A leucine flanked by a valine and an arginine sits on a loop at the site this nanobody is modelled against. The target is a subtilisin inhibitor domain-containing protein from Saccharopolyspora, possibly just one domain of it. Every structure and outcome here is computed, and none is confirmed by experiment.

Target sequence: MAALLLTPAMANATATTSHLTLTIASKNRAEEPRTVQLRCEPTGGTHPKAAEACKTLLAAGGNFDQIGQSQTGAQCTMVLRPVIASAHGTWQGKPVHFDKEFGNSCQATSNLGTVFDF

Starting nanobody: DVQLVESGGGLVQPGGSLRLSCAASGRTISDYLMGWFRQAPGKAREFVVAISPVDGTFDAVSLEGRFTISRDNAKNTVYLQINSLRPEDTAVYYCASAEIRDEIGVGSASDWDYWGQGTLVTVSS

Computed backbone of the complex, before any changes:
């Protein structure tokens, strides 16, 4: 067993932070989903735009349904390729479970902004 | 057997509004990509608007948002609201549906599986 320096109490410490697994997956195709880890306060994880994503989520109070109030002013491609955008984990110590289907990845990014721009 | 029946066409004045209906039978419209095309005399069939099972919409940019698609799943009916009617909107309007699959080119008529017989809209000049 690796001597990770800290006890199971570190799991409780991470419960007071924001740790999200974000996924974009094809609904109708058997392909690997795109997945990143996002940490906020402090910013971290594997998300390529983590700082911007954290700012967006902080402004929305961690509520994914309140993101994307910009109303998708840009027109997305004229292709139906359904995707599911998912977020699972904790936000400021509370559990997060979010799943939403979009007609394509452009519509997902237009509605959810930088958070799902990976 | 899927059947799509359009109604609501007619003669309208420029600047007016019109709502077309598309009643579907044989299939539940909430499981399909539903849409509207139109065909003016002597021209190719042209994409207007579409709505997916999750209510995401696709609009032809050239129509400047004057065309709105909606649906009523309880009535198994899709609607096309046309506002600010212009003489160039004169066409036969077709309801269409496509089975959901990996990818659909929404603006391509050949990607759509089922078609109604059409309803004529004439905008007086």
């Amino acid at each position: 067993m690796a001597a990770l320096l800290l006890t199971p109490a570190m799991a409780n410490a991470t419960a007071t932070t924001s740790h999200l697994t974000l996924t974009i997956a094809s609904k109708n195709r058997a392909e690997e989903p795109r997945t990143v880890q996002l940490r906020c306060e402090p910013t971290g994880g594997t998300h390529p735009k983590a700082a911007e994503a954290c700012k967006t989520l902080l402004a929305a109070g961690g509520n994914f349904d309140q993101i994307g109030q910009s109303q998708t002013g840009a027109q997305c491609t004229m292709v139906l390729r359904p995707v599911i955008a998912s977020a699972h984990g904790t936000w400021q110590g509370k559990p997060v479970h979010f799943d939403k289907e979009f007609g394509n990845s452009c519509q997902a990014t237009s509605n959810l902004g930088t958070v799902f721009d990976f | 057997d899927v059947q799509l029946v359009e109604s609501g066409g007619g003669l309208v004045q420029p600047g007016g509004s019109l709502r077309l209906s598309c009643a579907a039978s044989g299939r539940t419209i909430s499981d399909y990509l539903m849409g509207w095309f139109r065909q003016a005399p002597g021209k190719a069939r042209e994409f207007v608007v579409a709505i997916s099972p999750v209510d995401g919409t696709f609009d032809a940019v050239s129509l400047e948002g004057r065309f709105t698609i909606s649906r009523d799943n309880a009535k198994n009916t899709v609607y096309l609201q046309i506002n600010s009617l212009r003489p160039e909107d004169t066409a036969v309007y077709y309801c269409a549906s496509a089975e959901i699959r990996d990818e659909i080119g929404v603006g391509s008529a050949s990607d759509w599986d089922y078609w109604g017989q059409g309803t004529l809209v004439t905008v007086s000049s």

Numbering runs sequentially along each chain and follows no antibody scheme. The leucine is target L80, in a loop running from T77 to P82. The binder's CDR3 forms backbone hydrogen bonds with this loop, while its CDR2 also reaches target E101 on a strand and Q107 on a helix.

## Candidate 1: I100L and R101Y

Swapping in I100L and R101Y, both in CDR3, ranks far worse than the starting design. Binder I100 originally grazes target N28 and L80, and R101 grazes N28 and P82. Afterward the binder cannot be placed reliably. Such light contacts do not explain the drop, though either residue might support the shape of CDR3. Both swaps are dropped.

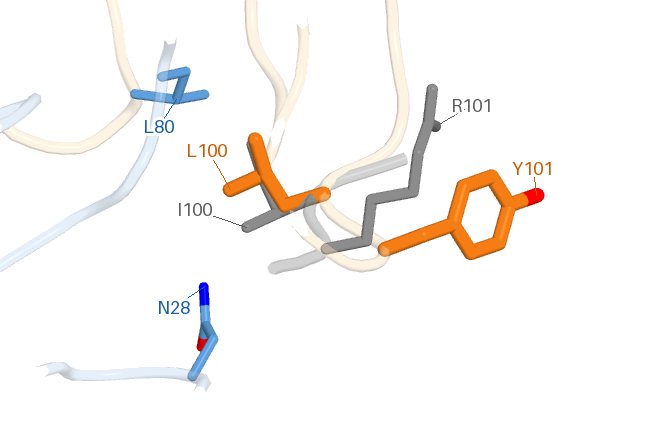
I100L and R101Y near target N28 and L80, with old side chains in gray, new ones in orange and target residues in blue. Throughout, dashed lines are the polar contacts of just the one model drawn; the discussion ignores those that don't recur across predictions.

## Candidate 2: F58Y and G105D

The pairing of F58Y in CDR2 with G105D in CDR3 is disfavored by the calculation. Binder F58 rests against target M78, V79, L80 and Q107, while G105 brushes M78. Both swaps add polarity beside hydrophobic residues, which may be costly, but there is no dependable model of the new complex to show it. The starting design stays.

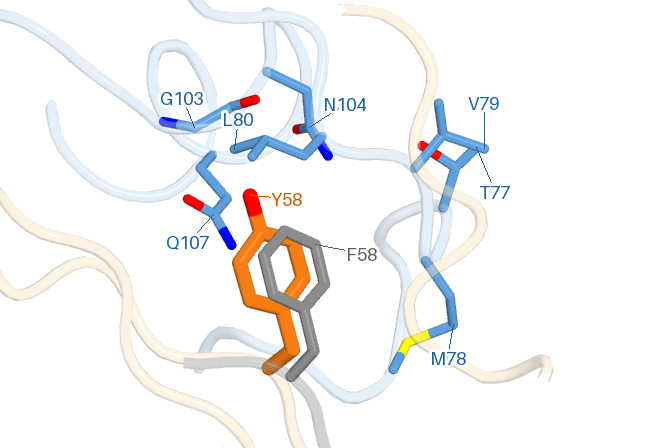
F58Y beside target M78, V79, L80 and Q107.

## Candidate 3: G56N and D59M

Together, G56N and D59M in CDR2 are predicted to boost binding. Where the glycine only skims target Q107, N56 lies against F102 and G103 and hydrogen bonds to the G103 backbone. Position 59 remains in marginal contact with target M78. The new amide is a plausible source of the gain, although neither swap is tested alone. Both carry forward.

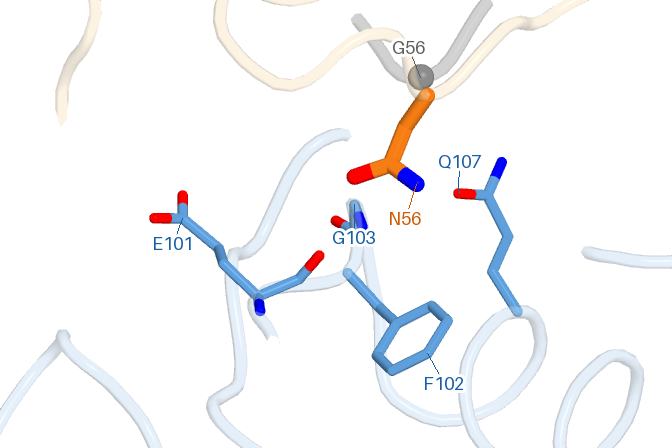
G56N with target E101, F102, G103 and Q107.

## Candidate 4: V54A

With V54A in CDR2, the design ranks better. Alanine keeps the valine's contact with target E101, and binder S52 now settles against target L80. A smaller hydrophobic group may suit the charged glutamate or let CDR2 sit more snugly. A54 joins the best design so far.

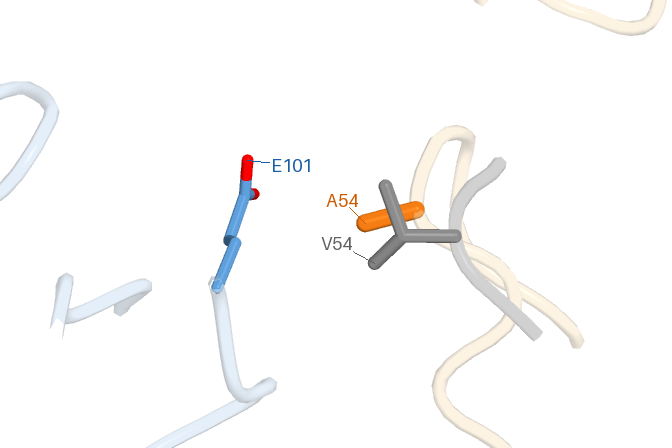
V54A next to target E101.

## Candidate 5: D102E and G107D

The CDR3 swaps D102E and G107D are expected to help. Binder E102 retains the contact with target R29, offering that positive residue a longer acidic side chain. D107 presses against target M78, which the glycine hardly reaches. Binder E103 loses its packing against target R81 but keeps their salt bridge. Either swap could account for the improvement, and both are kept.

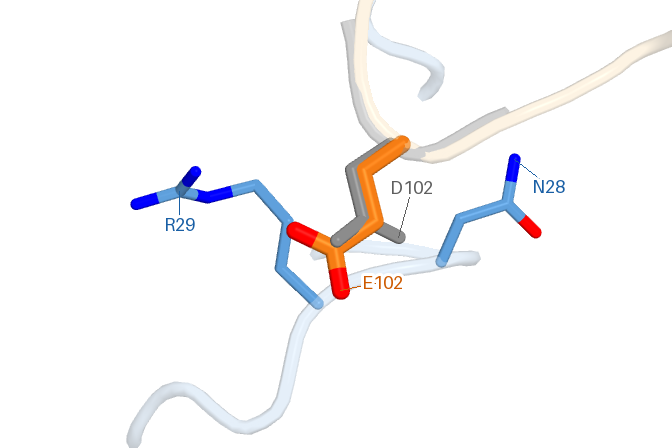
D102E alongside target N28 and R29.

## Candidate 6: F58Y and D107V

Combining F58Y with D107V is predicted to diminish binding. The tyrosine keeps most of the ring's contacts and hydrogen bonds to the backbones of target V79 and G103, while V107 still meets M78. Binder F47 gains contact with M78, and S52 loses L80. Added hydrogen bonds thus do not guarantee a gain, perhaps because burying a hydroxyl has a cost. The valine could also be responsible, and neither swap is retained.

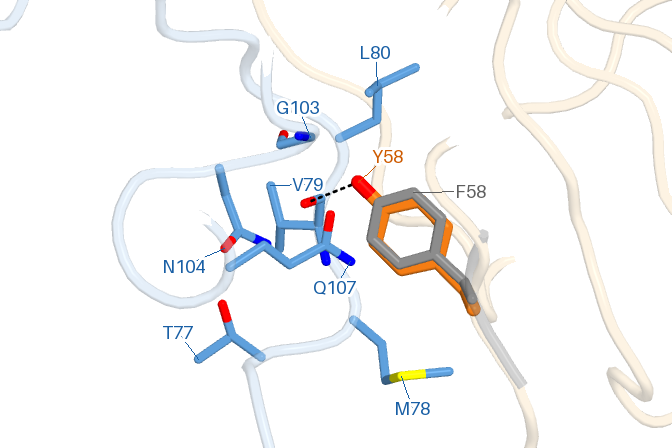
F58Y among target M78, V79, L80, G103 and Q107.

## Candidate 7: F58G

On its own, F58G ranks far worse than the best design so far. The phenylalanine spans target M78, V79, L80, G103 and Q107, and with glycine the prediction finds no convincing arrangement of the two proteins. This single swap suggests that the ring anchors the binder between the target's loop and helix. F58 stays.

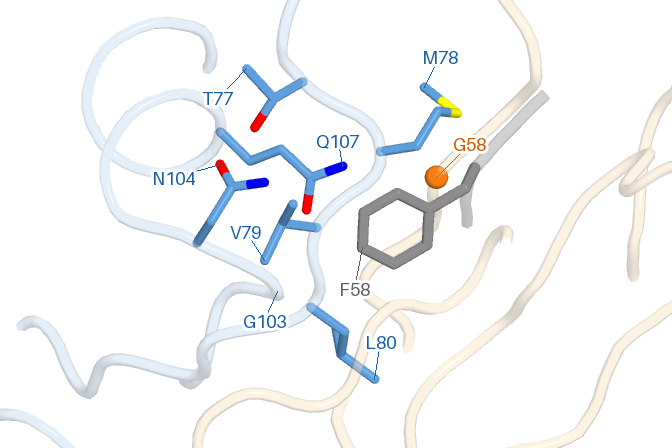
F58G facing target M78, V79, L80, G103 and Q107.

## Candidate 8: T57E and I104T

Introducing T57E in CDR2 and I104T in CDR3 leaves the ranking about level. Position 57 keeps its backbone hydrogen bond to target Q107, as does position 104 to L80. However, T104 no longer packs against L80, and binder V106 loses target V79. Main-chain bonds can survive a change of side chain, which may explain the tolerance. Neither swap is adopted.

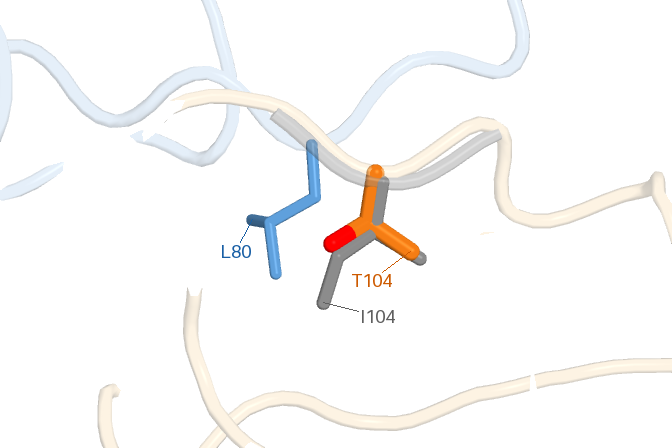
I104T beside target L80.

## Candidate 9: G105L

G105L in CDR3 makes little difference to predicted binding. The glycine lightly touches target M78, whereas leucine leans on V79. Two hydrophobic side chains are a reasonable match, yet the added contact brings no clear benefit, so the design keeps G105.

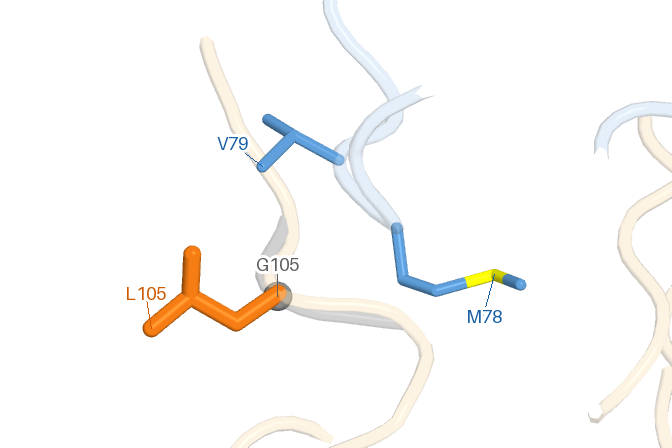
G105L near target M78 and V79.

## Candidate 10: L33K and N56E

The calculation strongly disfavors L33K in CDR1 combined with N56E in CDR2. Beforehand, binder L33 contacts target L80, and N56 hydrogen bonds to the backbones of target E101 and G103. Afterward the binder's placement is uncertain. Lysine would bring a charge to a hydrophobic contact, while glutamate would remove the amide's hydrogen bond donor and approach the acidic E101. Either could hurt, and both are discarded.

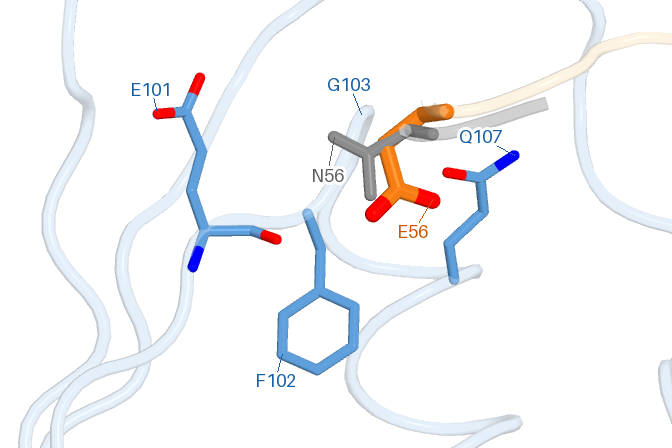
N56E with target E101, F102, G103 and Q107.

## Candidate 11: A109P

The CDR3 swap A109P is expected neither to help nor to hurt. Neither residue makes lasting contact with the target, and the loop appears to accept proline's restricted backbone here. The alanine remains.

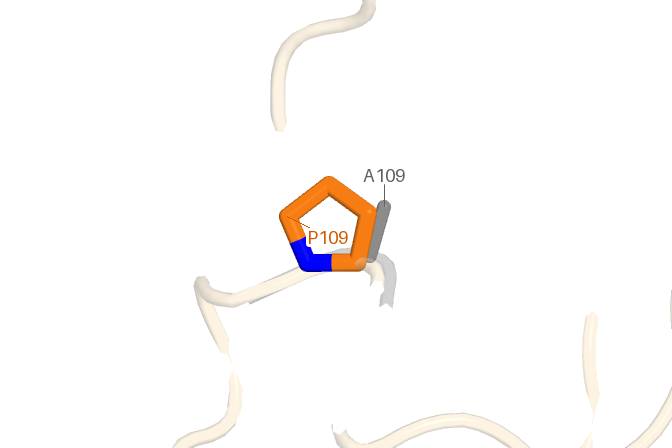
A109P, with no target residue close enough to be drawn.

## Candidate 12: S52G and F58M

Making S52G and F58M together in CDR2 is predicted to diminish binding sharply. Glycine gives up the serine's contact with target L80, and methionine keeps the ring's partners except V79. Binder V106 also loses V79 and L80, while N56 shifts its packing from G103 to E101.

Binder F47 gains contact with target M78 and E102 forms a salt bridge with R29, but these do not compensate. Thinner coverage of V79 and L80 is a likely cause, though it cannot be assigned to one swap. The pair is set aside.

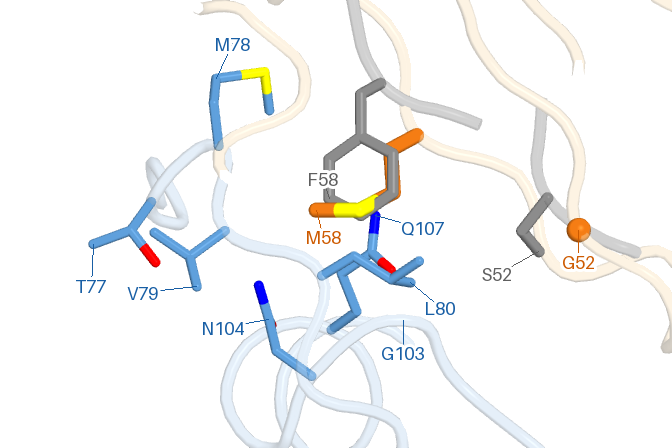
F58M and S52G near target M78, V79, L80, G103 and Q107.

## Candidate 13: T57Y and E102Q

A design carrying T57Y in CDR2 and E102Q in CDR3 ranks about the same as the best so far. Y57 preserves the backbone hydrogen bond to target Q107. Q102 still lies against target R29 and also reaches N28, suggesting that a negative charge is not essential there. Neither swap carries forward.

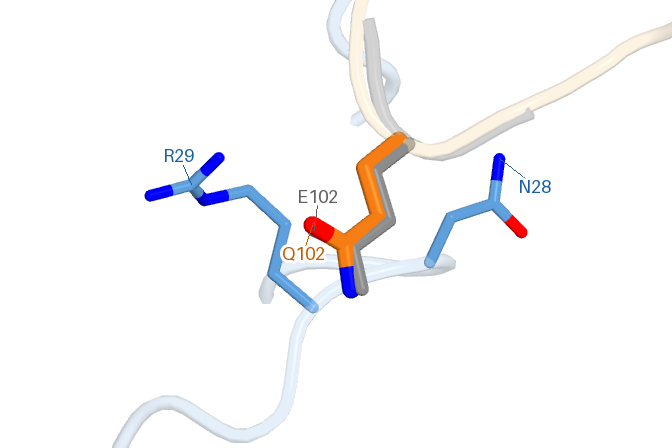
E102Q alongside target N28 and R29.

## Candidate 14: F58W

The calculation is roughly indifferent to F58W. Tryptophan keeps all the phenylalanine's contacts and adds a hydrogen bond to the backbone of target T77, while binder S52 loses L80. The site seems to have room for a larger aromatic ring, with the gain and loss perhaps cancelling. F58 is retained.

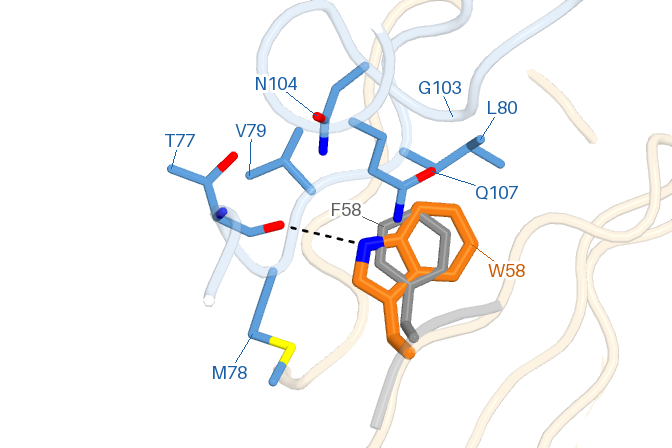
F58W among target T77, M78, V79, L80, G103 and Q107.

## Candidate 15: S52H and F58L

S52H and F58L, made together, are expected to hurt greatly. Both original residues touch target L80, with F58 also covering its neighbors, and the altered binder has no trustworthy docked position. Histidine may crowd the space that serine occupies, or leucine may fail to replace the ring's broad face. Both swaps are rejected.

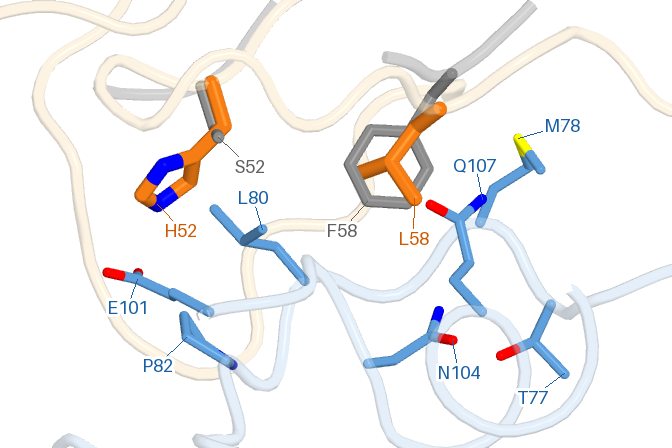
F58L and S52H near target M78, L80, P82, E101 and Q107.

## The resulting design

The best design overall is candidate 5, which carries V54A, G56N, D59M, D102E and G107D. It ranks far better than the start, and its interface is predicted with moderate confidence.

Final nanobody: DVQLVESGGGLVQPGGSLRLSCAASGRTISDYLMGWFRQAPGKAREFVVAISPADNTFMAVSLEGRFTISRDNAKNTVYLQINSLRPEDTAVYYCASAEIREEIGVDSASDWDYWGQGTLVTVSS

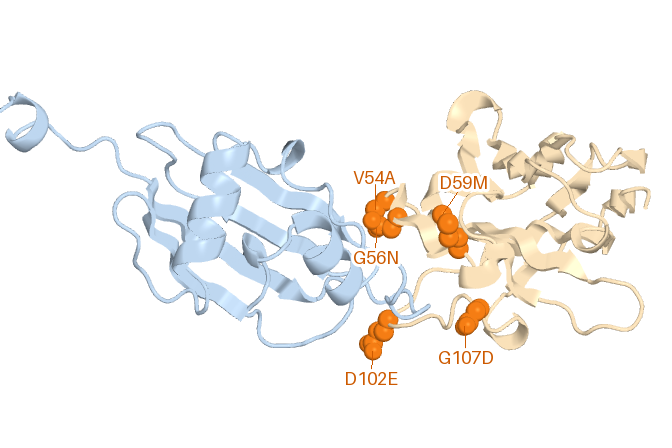
The whole final complex, with the target in pale blue, the binder in pale orange and side chains that differ from the start as orange spheres.

## What this target wants

The predictions favor a binder that covers the target's hydrophobic M78, V79 and L80. Binder position 58 is central and does best with phenylalanine or tryptophan. L33 and the small S52 add contact with L80, while I104 and V106 pair their backbones with the same loop and pack against it.

Around that core, the favored design places a small alanine at 54 beside target E101 and a neutral amide at 56 against the target's backbone. Binder E103 forms a salt bridge with target R81, glutamate or glutamine at 102 meets R29, and D107 rests on M78. Positions 57 and 109 tolerate the swaps tried, as do 104 with threonine and 105 with leucine.

The clearest thing to avoid is stripping away the ring at 58. With less certainty, because the swaps come in pairs, the predictions also argue against tyrosine, methionine or leucine there, charges at 33, 56 or 105, replacing S52 or D107, and disturbing I100 and R101.